Substitutions in an antibody Fv designed against a histidine kinase domain-containing protein

The target was the signal transduction histidine kinase dimerisation/phosphoacceptor domain-containing protein from a Gemmatimonadaceae bacterium.

Target sequence: MVDSRNDESAGDCEERIAKFQQLAARLQHDINSPLTALLAEAQMLALDERLPEVHSADVEQIVELARRVAAVVRELDSLRGEVAPA

Starting Fv, with heavy (HC) and light (LC) chains each numbered sequentially: VH: QVQLQQSGAELVRPGTSVKVSCKASGYSFTIDVIEWIKQRPGQGLEWIGVIMSEVDFVNYNEKFRVKATLTADKSSSTAYMQLSSLTSDDSAVYFCARADGLYWGQGTLVTVSA VL: DIVMTQAAPSVPVTPGESVSISCRSSKSLVNSNGINQLFWFLQRPGQSPQVLIYRASNRASGVPDRFSGSGSGTAFTLRISRVEAEDVGVYYCMQAIETPYTFGSGTRLEIK

Predicted structure:
Amino acid sequence: MVDSRNDESAGDCEERIAKFQQLAARLQHDINSPLTALLAEAQMLALDERLPEVHSADVEQIVELARRVAAVVRELDSLRGEVAPA
Amino acid sequence: QVQLQQSGAELVRPGTSVKVSCKASGYSFTIDVIEWIKQRPGQGLEWIGVIMSEVDFVNYNEKFRVKATLTADKSSSTAYMQLSSLTSDDSAVYFCARADGLYWGQGTLVTVSA
Amino acid sequence: DIVMTQAAPSVPVTPGESVSISCRSSKSLVNSNGINQLFWFLQRPGQSPQVLIYRASNRASGVPDRFSGSGSGTAFTLRISRVEAEDVGVYYCMQAIETPYTFGSGTRLEIK
């Protein structure tokens, strides 16, 4: 005999999946906005002629760390369903 | 000698796609952050998104997330924007610019006409 | 999205006089370091926009000192003293505190 709770459990599961997808989209937006600002500021700093040469490497390291963060955040694409199969 | 050179004007039909290029030249630096901006005739400016060509970072204005695809070729210092499923609302001048706002491409006119 | 408002669509000015262009934002543009993330651009007829002011009050390289920016938080002003014929164009403010970055609707400077 099929338990009616299976139908409710399936609907609850679909609702939780949708909530996780919305959370993933919000997290990407909330992280990518400050990442955009960070990269723009690093570009302005790297192009500032007054920047001592020793600090050019610091700017490059900041950009590399931002790249690593962005890569981790992009893993949320699969939760959002943004990446379609080829 | 810093320059952003964009590809030429496009006259295209609705429902097709177009790809605009933006080639950076005249400088060597460790970061290349390129923004894309839309300007419809007689109207203001809309930010489409940003791409950093060296680290595969892209951030879109949600309004354009489906319409626009930003890519880059690091070896040629060229950023690209592809617009898909074109409609008359996509007719505009599209600019690329460095994120510092100091250098802008000359603009690429896209006209979508039946 | 942050709404940027330029209430005046155009401002007429006599050459040699001064003019102020206003911009307001729907949210504060001050970042955690106390810096206003506001740009002013000029788009001359037939040209691409060019930055005049960044961080509300800093002139970009090569911009004459007759251009100055002021304001903080949600209210900003671009002042142009001794207006010249080459200043004709549309002036845009833009916020860069959070994406999507957004522009004001523009203020056209007209020489009489």
């Amino acid at each position: 005999m099929v338990d009616s709770r299976n139908d409710e459990s399936a609907g609850d599961c679909e609702e939780r999946i949708a909530k996780f997808q919305q959370l993933a989209a919000r997290l990407q937006h909330d992280i990518n906005s400050p990442l955009t600002a960070l990269l723009a500021e690093a570009q302005m700093l790297a192009l500032d002629e007054r920047l001592p040469e020793v600090h050019s490497a610091d700017v490059e390291q900041i950009v590399e760390l931002a790249r690593r963060v962005a890569a981790v955040v992009r893993e949320l694409d699969s939760l959002r369903g943004e990446v379609a199969p080829a | 000698q810093v320059q952003l050179q964009q590809s030429g004007a496009e006259l295209v039909r609705p429902g097709t796609s177009v790809k605009v290029s933006c080639k950076a030249s005249g400088y060597s630096f460790t970061i290349d952050v390129i923004e894309w901006i839309k300007q419809r005739p007689g109207q203001g400016l809309e930010w489409i998104g940003v791409i950093m060509s060296e680290v595969d970072f892209v951030n879109y204005n949600e309004k354009f997330r489906v319409k626009a695809t930003l890519t880059a070729d690091k070896s040629s210092s060229t950023a690209y924007m592809q617009l898909s499923s074109l409609t008359s609302d996509d007719s505009a001048v599209y600019f690329c610019a460095r994120a510092d706002g100091l250098y802008w491409g000359q603009g690429t006119l896209v006209t979508v006409s039946a | 999205d942050i709404v940027m408002t330029q209430a005046a669509p155009s401002v007429p000015v006599t050459p040699g006089e001064s003019v102020s262009i206003s911009c307001r934002s729907s949210k504060s543009l001050v970042n955690s370091n106390g810096i206003n993330q506001l740009f002013w651009f000029l788009q001359r007829p037939g040209q691409s926009p060019q930055v005049l002011i960044y961080r509300a009050s800093n002139r970009a390289s090569g911009v004459p000192d007759r251009f100055s920016g002021s304001g903080s938080g949600t209210a900003f002003t671009l002042r142009i003293s001794r207006v010249e014929a080459e200043d004709v164009g549309v002036y845009y403010c833009m916020q860069a505190i959070e994406t999507p970055y957004t522009f004001g609707s523009g203020t056209r400077l007209e020489i009489k």

All structures and outcomes reported here were predicted by computation, and none was measured in an assay.

In step 1, the predicted affinity conferred by HC T30K/D32W/N59T trailed that of the starting design, which remained the incumbent. HC N59 had hydrogen-bonded to target T36 and the backbone of target N32, whereas HC D32 only grazed target Q43 and HC T30 had no consistent partner. The shorter threonine may have been unable to bridge those sites, but the variant could not be placed reliably.

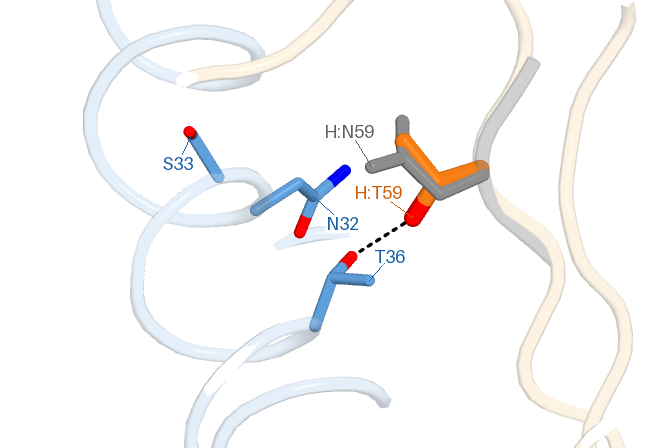
HC N59T is shown with the old side chain in gray, the new one in orange and target N32, S33 and T36 in blue. In every panel, a dashed line is a polar contact in that particular model; only those that persist from model to model count as bonds in the text.

With HC F57T/N59T/A99Y in step 2, the binder was expected to bind much less tightly. HC F57 had lain against target N32, L35, T36, L39 and A70, while HC A99 made only marginal contact. No dependable pose emerged. Threonine probably covered this largely nonpolar patch poorly, although the missing HC N59 amide and the bulky tyrosine could also have contributed.

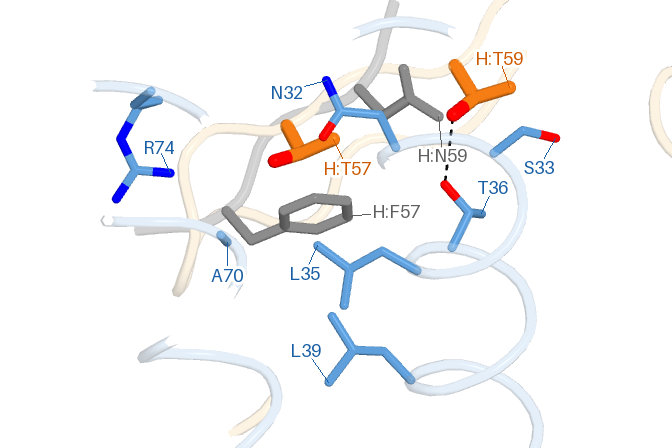
HC F57T/N59T is shown with target N32, L35, T36, L39 and A70.

The computed outcome for HC D56E with LC T99V, in step 3, was a large loss. HC D56 had made a backbone hydrogen bond with target R74, and LC T99 had made backbone bonds with target H29 and S33, plus a side-chain bond to the latter. Valine resembles threonine in shape but lacks its hydroxyl, a possible cause that the uncertain pose left unconfirmed.

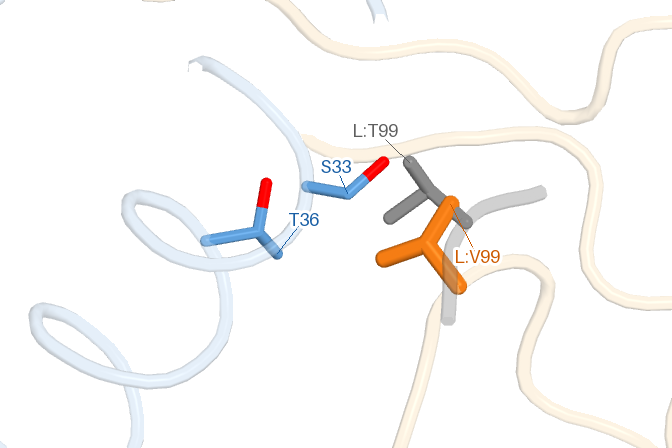
LC T99V is shown with target S33 and T36.

In step 4, the modelled affinity conferred by HC D56G/N59F with LC Y101W fell below the incumbent's. HC N59 and LC Y101 had both contacted target T36. Phenylalanine cannot reproduce an amide's hydrogen bonds, tryptophan needs more room, and glycine may have loosened the loop near target R74. Without a reliable pose, none of these explanations could be preferred.

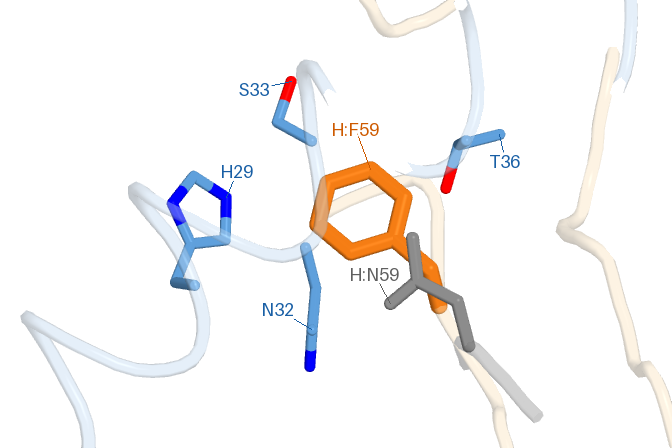
HC N59F is shown with target H29, N32, S33 and T36.

With HC F57V and LC Y54F in step 5, the binder was expected to bind less tightly. Its placement on the target was uncertain. The LC substitution preserved the ring that had rested on target M44, whereas the HC substitution removed the ring covering target L35, L39 and A70, making it the more plausible cause.

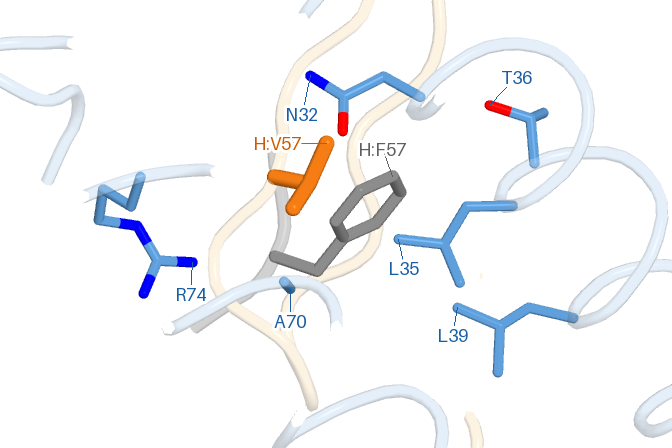
HC F57V is shown with target N32, L35, T36, L39 and A70.

For HC F57L/D100E with LC Y54F, in step 6, the predicted outcome was a large loss. HC D100 had only brushed target Q43, M44 and L47, and the new contacts could not be assigned. Leucine kept HC position 57 hydrophobic, which suggested that hydrophobicity without a broad, flat ring was insufficient, although the accompanying substitutions complicated that reading.

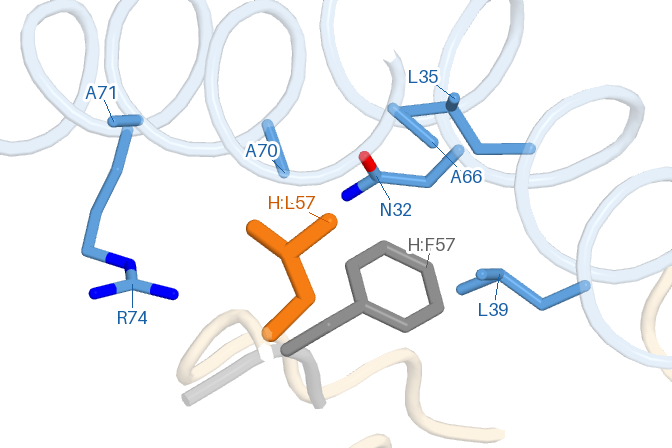
HC F57L, overlaid on the earlier design's pose, is shown with target L35, L39 and A70.

In step 7, the computed affinity conferred by HC I31P/V33G roughly equalled the incumbent's, and the pair was not kept. Proline gave up the packing of HC I31 against target Q43 and V63. Glycine exchanged the packing of HC V33 against target L39 and Q43 for a backbone hydrogen bond with the latter. HC D100 settled against target M44, and LC Y101 left target T36. Neither branched side chain appeared indispensable.

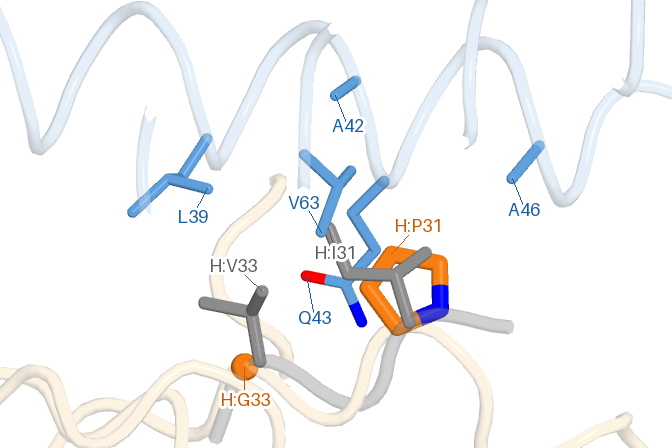
HC I31P/V33G is shown with target L39, Q43 and V63.

With HC D32N/F57I in step 8, weaker binding was expected. HC N32 stayed at the edge of target Q43, as the aspartate had. HC I57 retained target N32, L35 and A70 but no longer reached T36 or L39. New packing of HC V55 on target A66 and HC R98 on target Q43 apparently did not compensate for the reduced coverage.

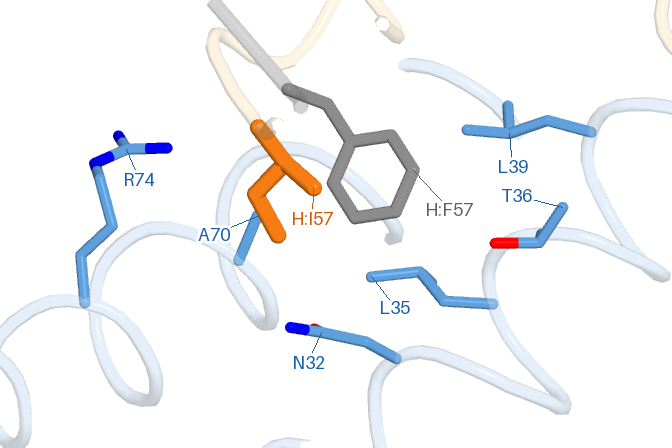
HC F57I is shown with target N32, L35, T36, L39 and A70.

The modelled outcome for HC R98Y/D100L with LC R55K, in step 9, was essentially neutral, and the incumbent stood. In place of glancing contacts, HC Y98 lay against target Q43 and L47, and HC L100 against target A40. LC K55, still positively charged, preserved the salt bridge to target E41 and also met target M44. The extra packing brought no evident net benefit.

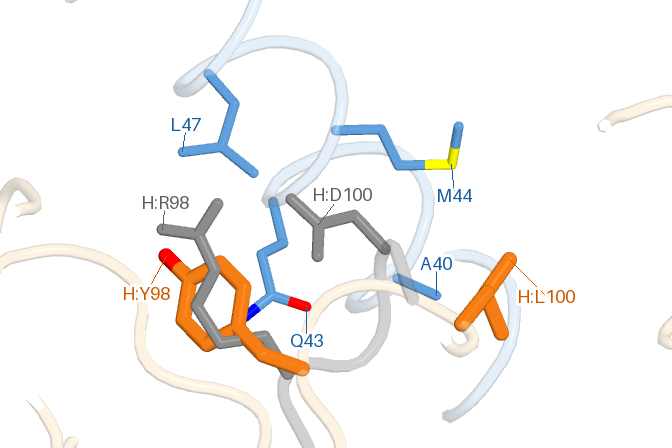
HC R98Y/D100L is shown with target A40, Q43, M44 and L47.

In step 10, the predicted affinity conferred by HC D32M/M52I exceeded that of the incumbent, and the variant took its place. HC M32 still only skimmed target Q43, and HC I52 met target L39 as methionine had. HC R98 gained packing on target Q43, while HC V33 lost its contact with target L39. These small changes did not explain the gain, and neither substitution could be credited alone.

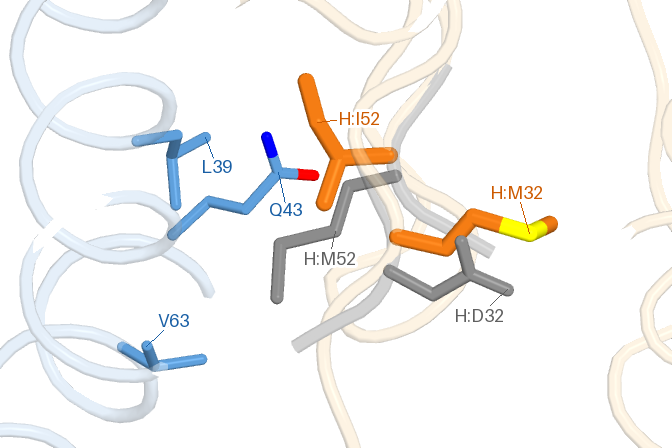
HC D32M/M52I is shown with target L39, Q43 and V63.

With HC I31K/I52F/A99L in step 11, the binder was expected to bind about as tightly as the new incumbent, which was retained. HC F52 reached target T36 as well as L39, and HC L99 packed against target A40. These additions may have been offset by the packing lost between HC position 31 and target Q43 and V63, HC R98 and target Q43, and LC Y101 and target T36.

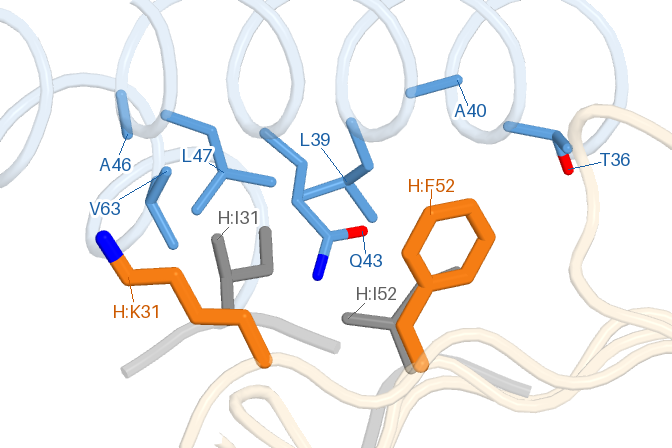
HC I31K/I52F is shown with target T36, L39, A40, Q43 and V63.

For HC F29K/N59S, in step 12, the computed outcome was a large loss. HC F29 had rested on target L47, a nonpolar partner ill suited to a charged lysine. Serine can form hydrogen bonds but may have been too short to link target N32 and T36 as HC N59 did. No trustworthy pose was available to test either inference.

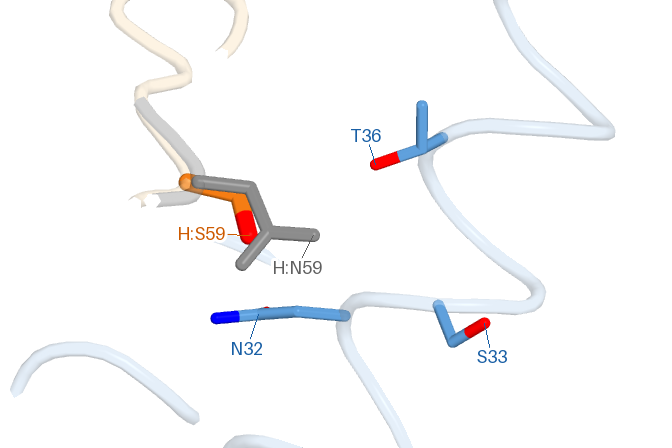
HC N59S is shown with target N32, S33 and T36.

In step 13, the modelled affinity conferred by HC F29Y/V50I trailed the incumbent's. HC Y29 kept the contact with target L47, and HC I50 packed against target T36, which valine had only grazed. However, HC I31 lost target V63, HC V33 lost its backbone hydrogen bond with target Q43, and HC N59 no longer packed against target N32. The added bulk may have disturbed the fit, despite new contacts with target A40 and M44.

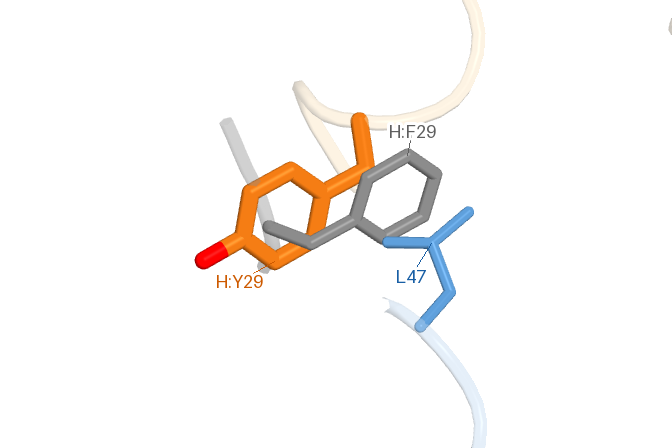
HC F29Y is shown with target L47, the earlier binder being overlaid on the new pose.

With HC F57I/N59Q in step 14, much weaker binding was expected. HC I57 held only target N32 and L35, relinquishing T36, L39 and A70. The longer HC Q59 still hydrogen-bonded to target T36 but switched from target N32 to S33. A salt bridge between HC E62 and target R80 also disappeared, as did the backbone bond between LC T99 and target S33. Packing gained elsewhere seemingly could not offset these changes.

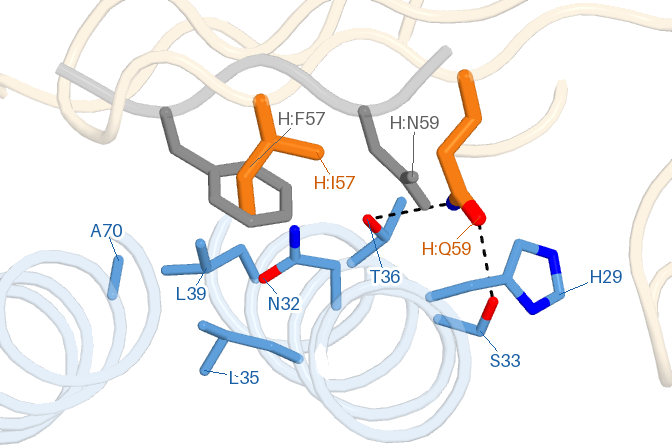
HC F57I/N59Q is shown with target N32, S33, L35, T36, L39 and A70.

The predicted outcome for HC M32I/V33P/E54Q, in step 15, was a loss. The binder shifted, with HC I32 reaching target L47 and HC Q54 hydrogen-bonding to target Q43. HC P33 lost the packing and backbone hydrogen bond that valine had made with target Q43, consistent with proline's lack of a backbone NH. Other contacts changed too, so the proline was only a candidate cause.

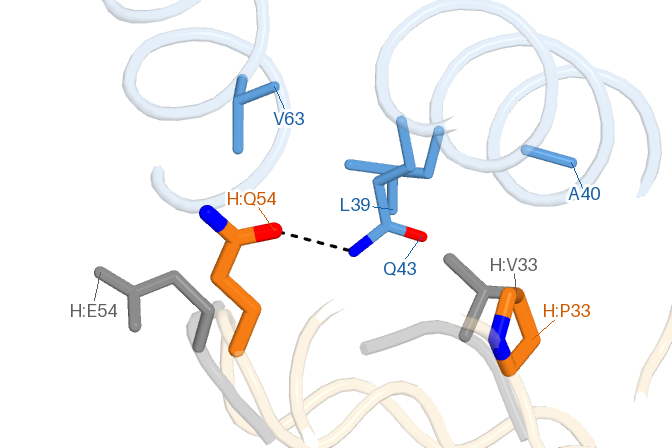
HC V33P/E54Q is shown with target L39, A40, Q43 and V63.

In step 16, the computed affinity conferred by HC F57A with LC R55Y/T99S fell far below the incumbent's. The substitutions removed the HC F57 ring, the LC R55 charge that had paired with target E41, and a methyl group from LC T99, which had packed against target S33 and T36. Any of these could have mattered, and the variant's position remained unresolved.

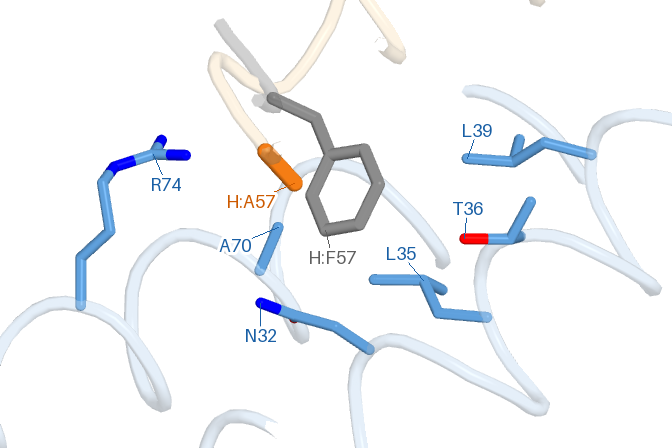
HC F57A is shown with target N32, L35, T36, L39 and A70.

With HC I31K/V33A/I52F in step 17, the binder was expected to bind more tightly, and it became the incumbent. HC F52 spanned target T36, L39, A40 and Q43, where isoleucine had met only L39. HC A33 kept the backbone hydrogen bond with target Q43, which gained bonds with HC T30 and HC E54, and HC M32 reached target L47. HC K31 made only light contact, and HC R98 and LC Y101 lost their packing. Step 11 had shared HC I31K/I52F but carried HC A99L instead of HC V33A. The ring therefore may have needed small neighbours to seat fully, although the comparison did not separate the two positions.

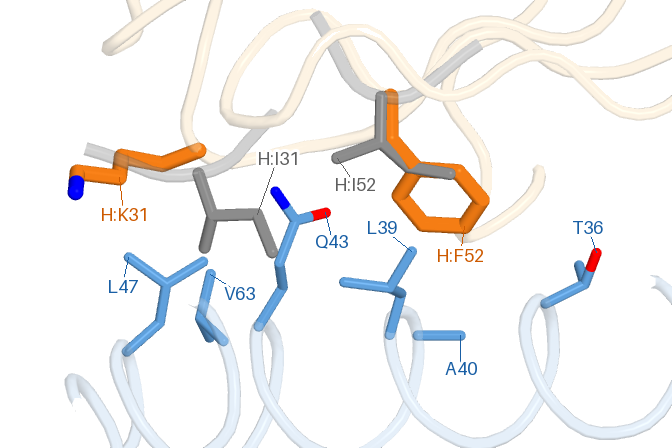
HC I31K/I52F is shown with target T36, L39, A40, Q43, L47 and V63.

For HC E54Q with LC E98D, in step 18, the modelled outcome was little change, and the pair was not adopted. HC Q54 kept the hydrogen bond to target Q43 but lost the packing against target V63, while LC D98, like the glutamate, only brushed target S33. The bond from HC position 54 apparently did not require a negative charge.

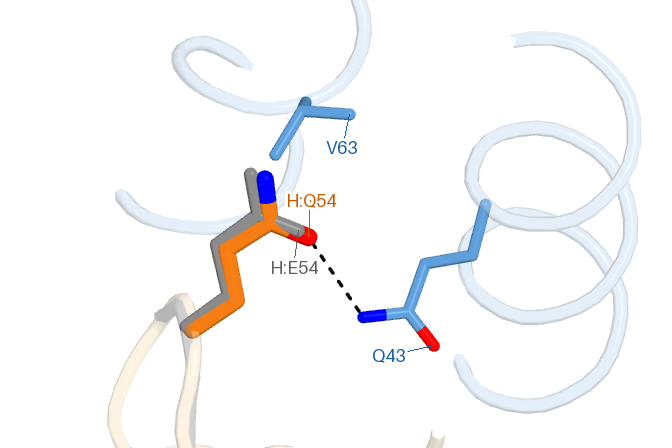
HC E54Q is shown with target Q43 and V63.

The best design was that of step 17, which built on step 10 and differed from the start by HC I31K/D32M/V33A/M52F. It was predicted to bind far more tightly than the starting design, and its interface was modelled with moderate confidence.

Final sequence: VH: QVQLQQSGAELVRPGTSVKVSCKASGYSFTKMAIEWIKQRPGQGLEWIGVIFSEVDFVNYNEKFRVKATLTADKSSSTAYMQLSSLTSDDSAVYFCARADGLYWGQGTLVTVSA VL: DIVMTQAAPSVPVTPGESVSISCRSSKSLVNSNGINQLFWFLQRPGQSPQVLIYRASNRASGVPDRFSGSGSGTAFTLRISRVEAEDVGVYYCMQAIETPYTFGSGTRLEIK

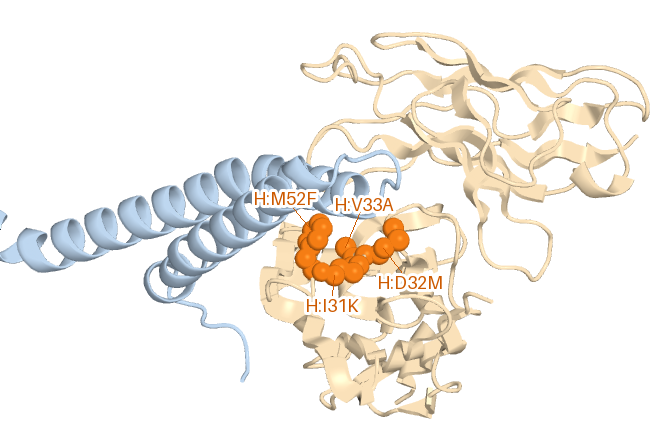
The whole final complex is shown with the target in pale blue, the binder in pale orange and the side chains that differ from the start as orange spheres.

Overall, the predictions favored a binder that combined aromatic packing with closely fitted hydrogen bonds on the target's helices. They favored phenylalanine at HC 57, over target N32, L35, T36, L39 and A70; asparagine at HC 59, bridging target N32 and T36; and threonine at LC 99, beside target H29 and S33. Every variant altered at any of these positions was predicted to bind less well, even when the replacement was conservative, although each also carried other substitutions.

Around target Q43, the favored combination was phenylalanine at HC 52, a small alanine at HC 33 and methionine at HC 32 against target M44 and L47. Target Q43 itself was held by backbone hydrogen bonds with HC T30 and HC A33 and by either glutamate or glutamine at HC 54. HC positions 31, 98 and 100 appeared more permissive. The predictions argued against smaller nonaromatic residues at HC 57, against changing the length or chemistry of HC N59 or LC T99, and more tentatively against proline at HC 33 or replacing HC F29. They gave no support to gaining contacts elsewhere at the expense of those around target N32, S33 and T36.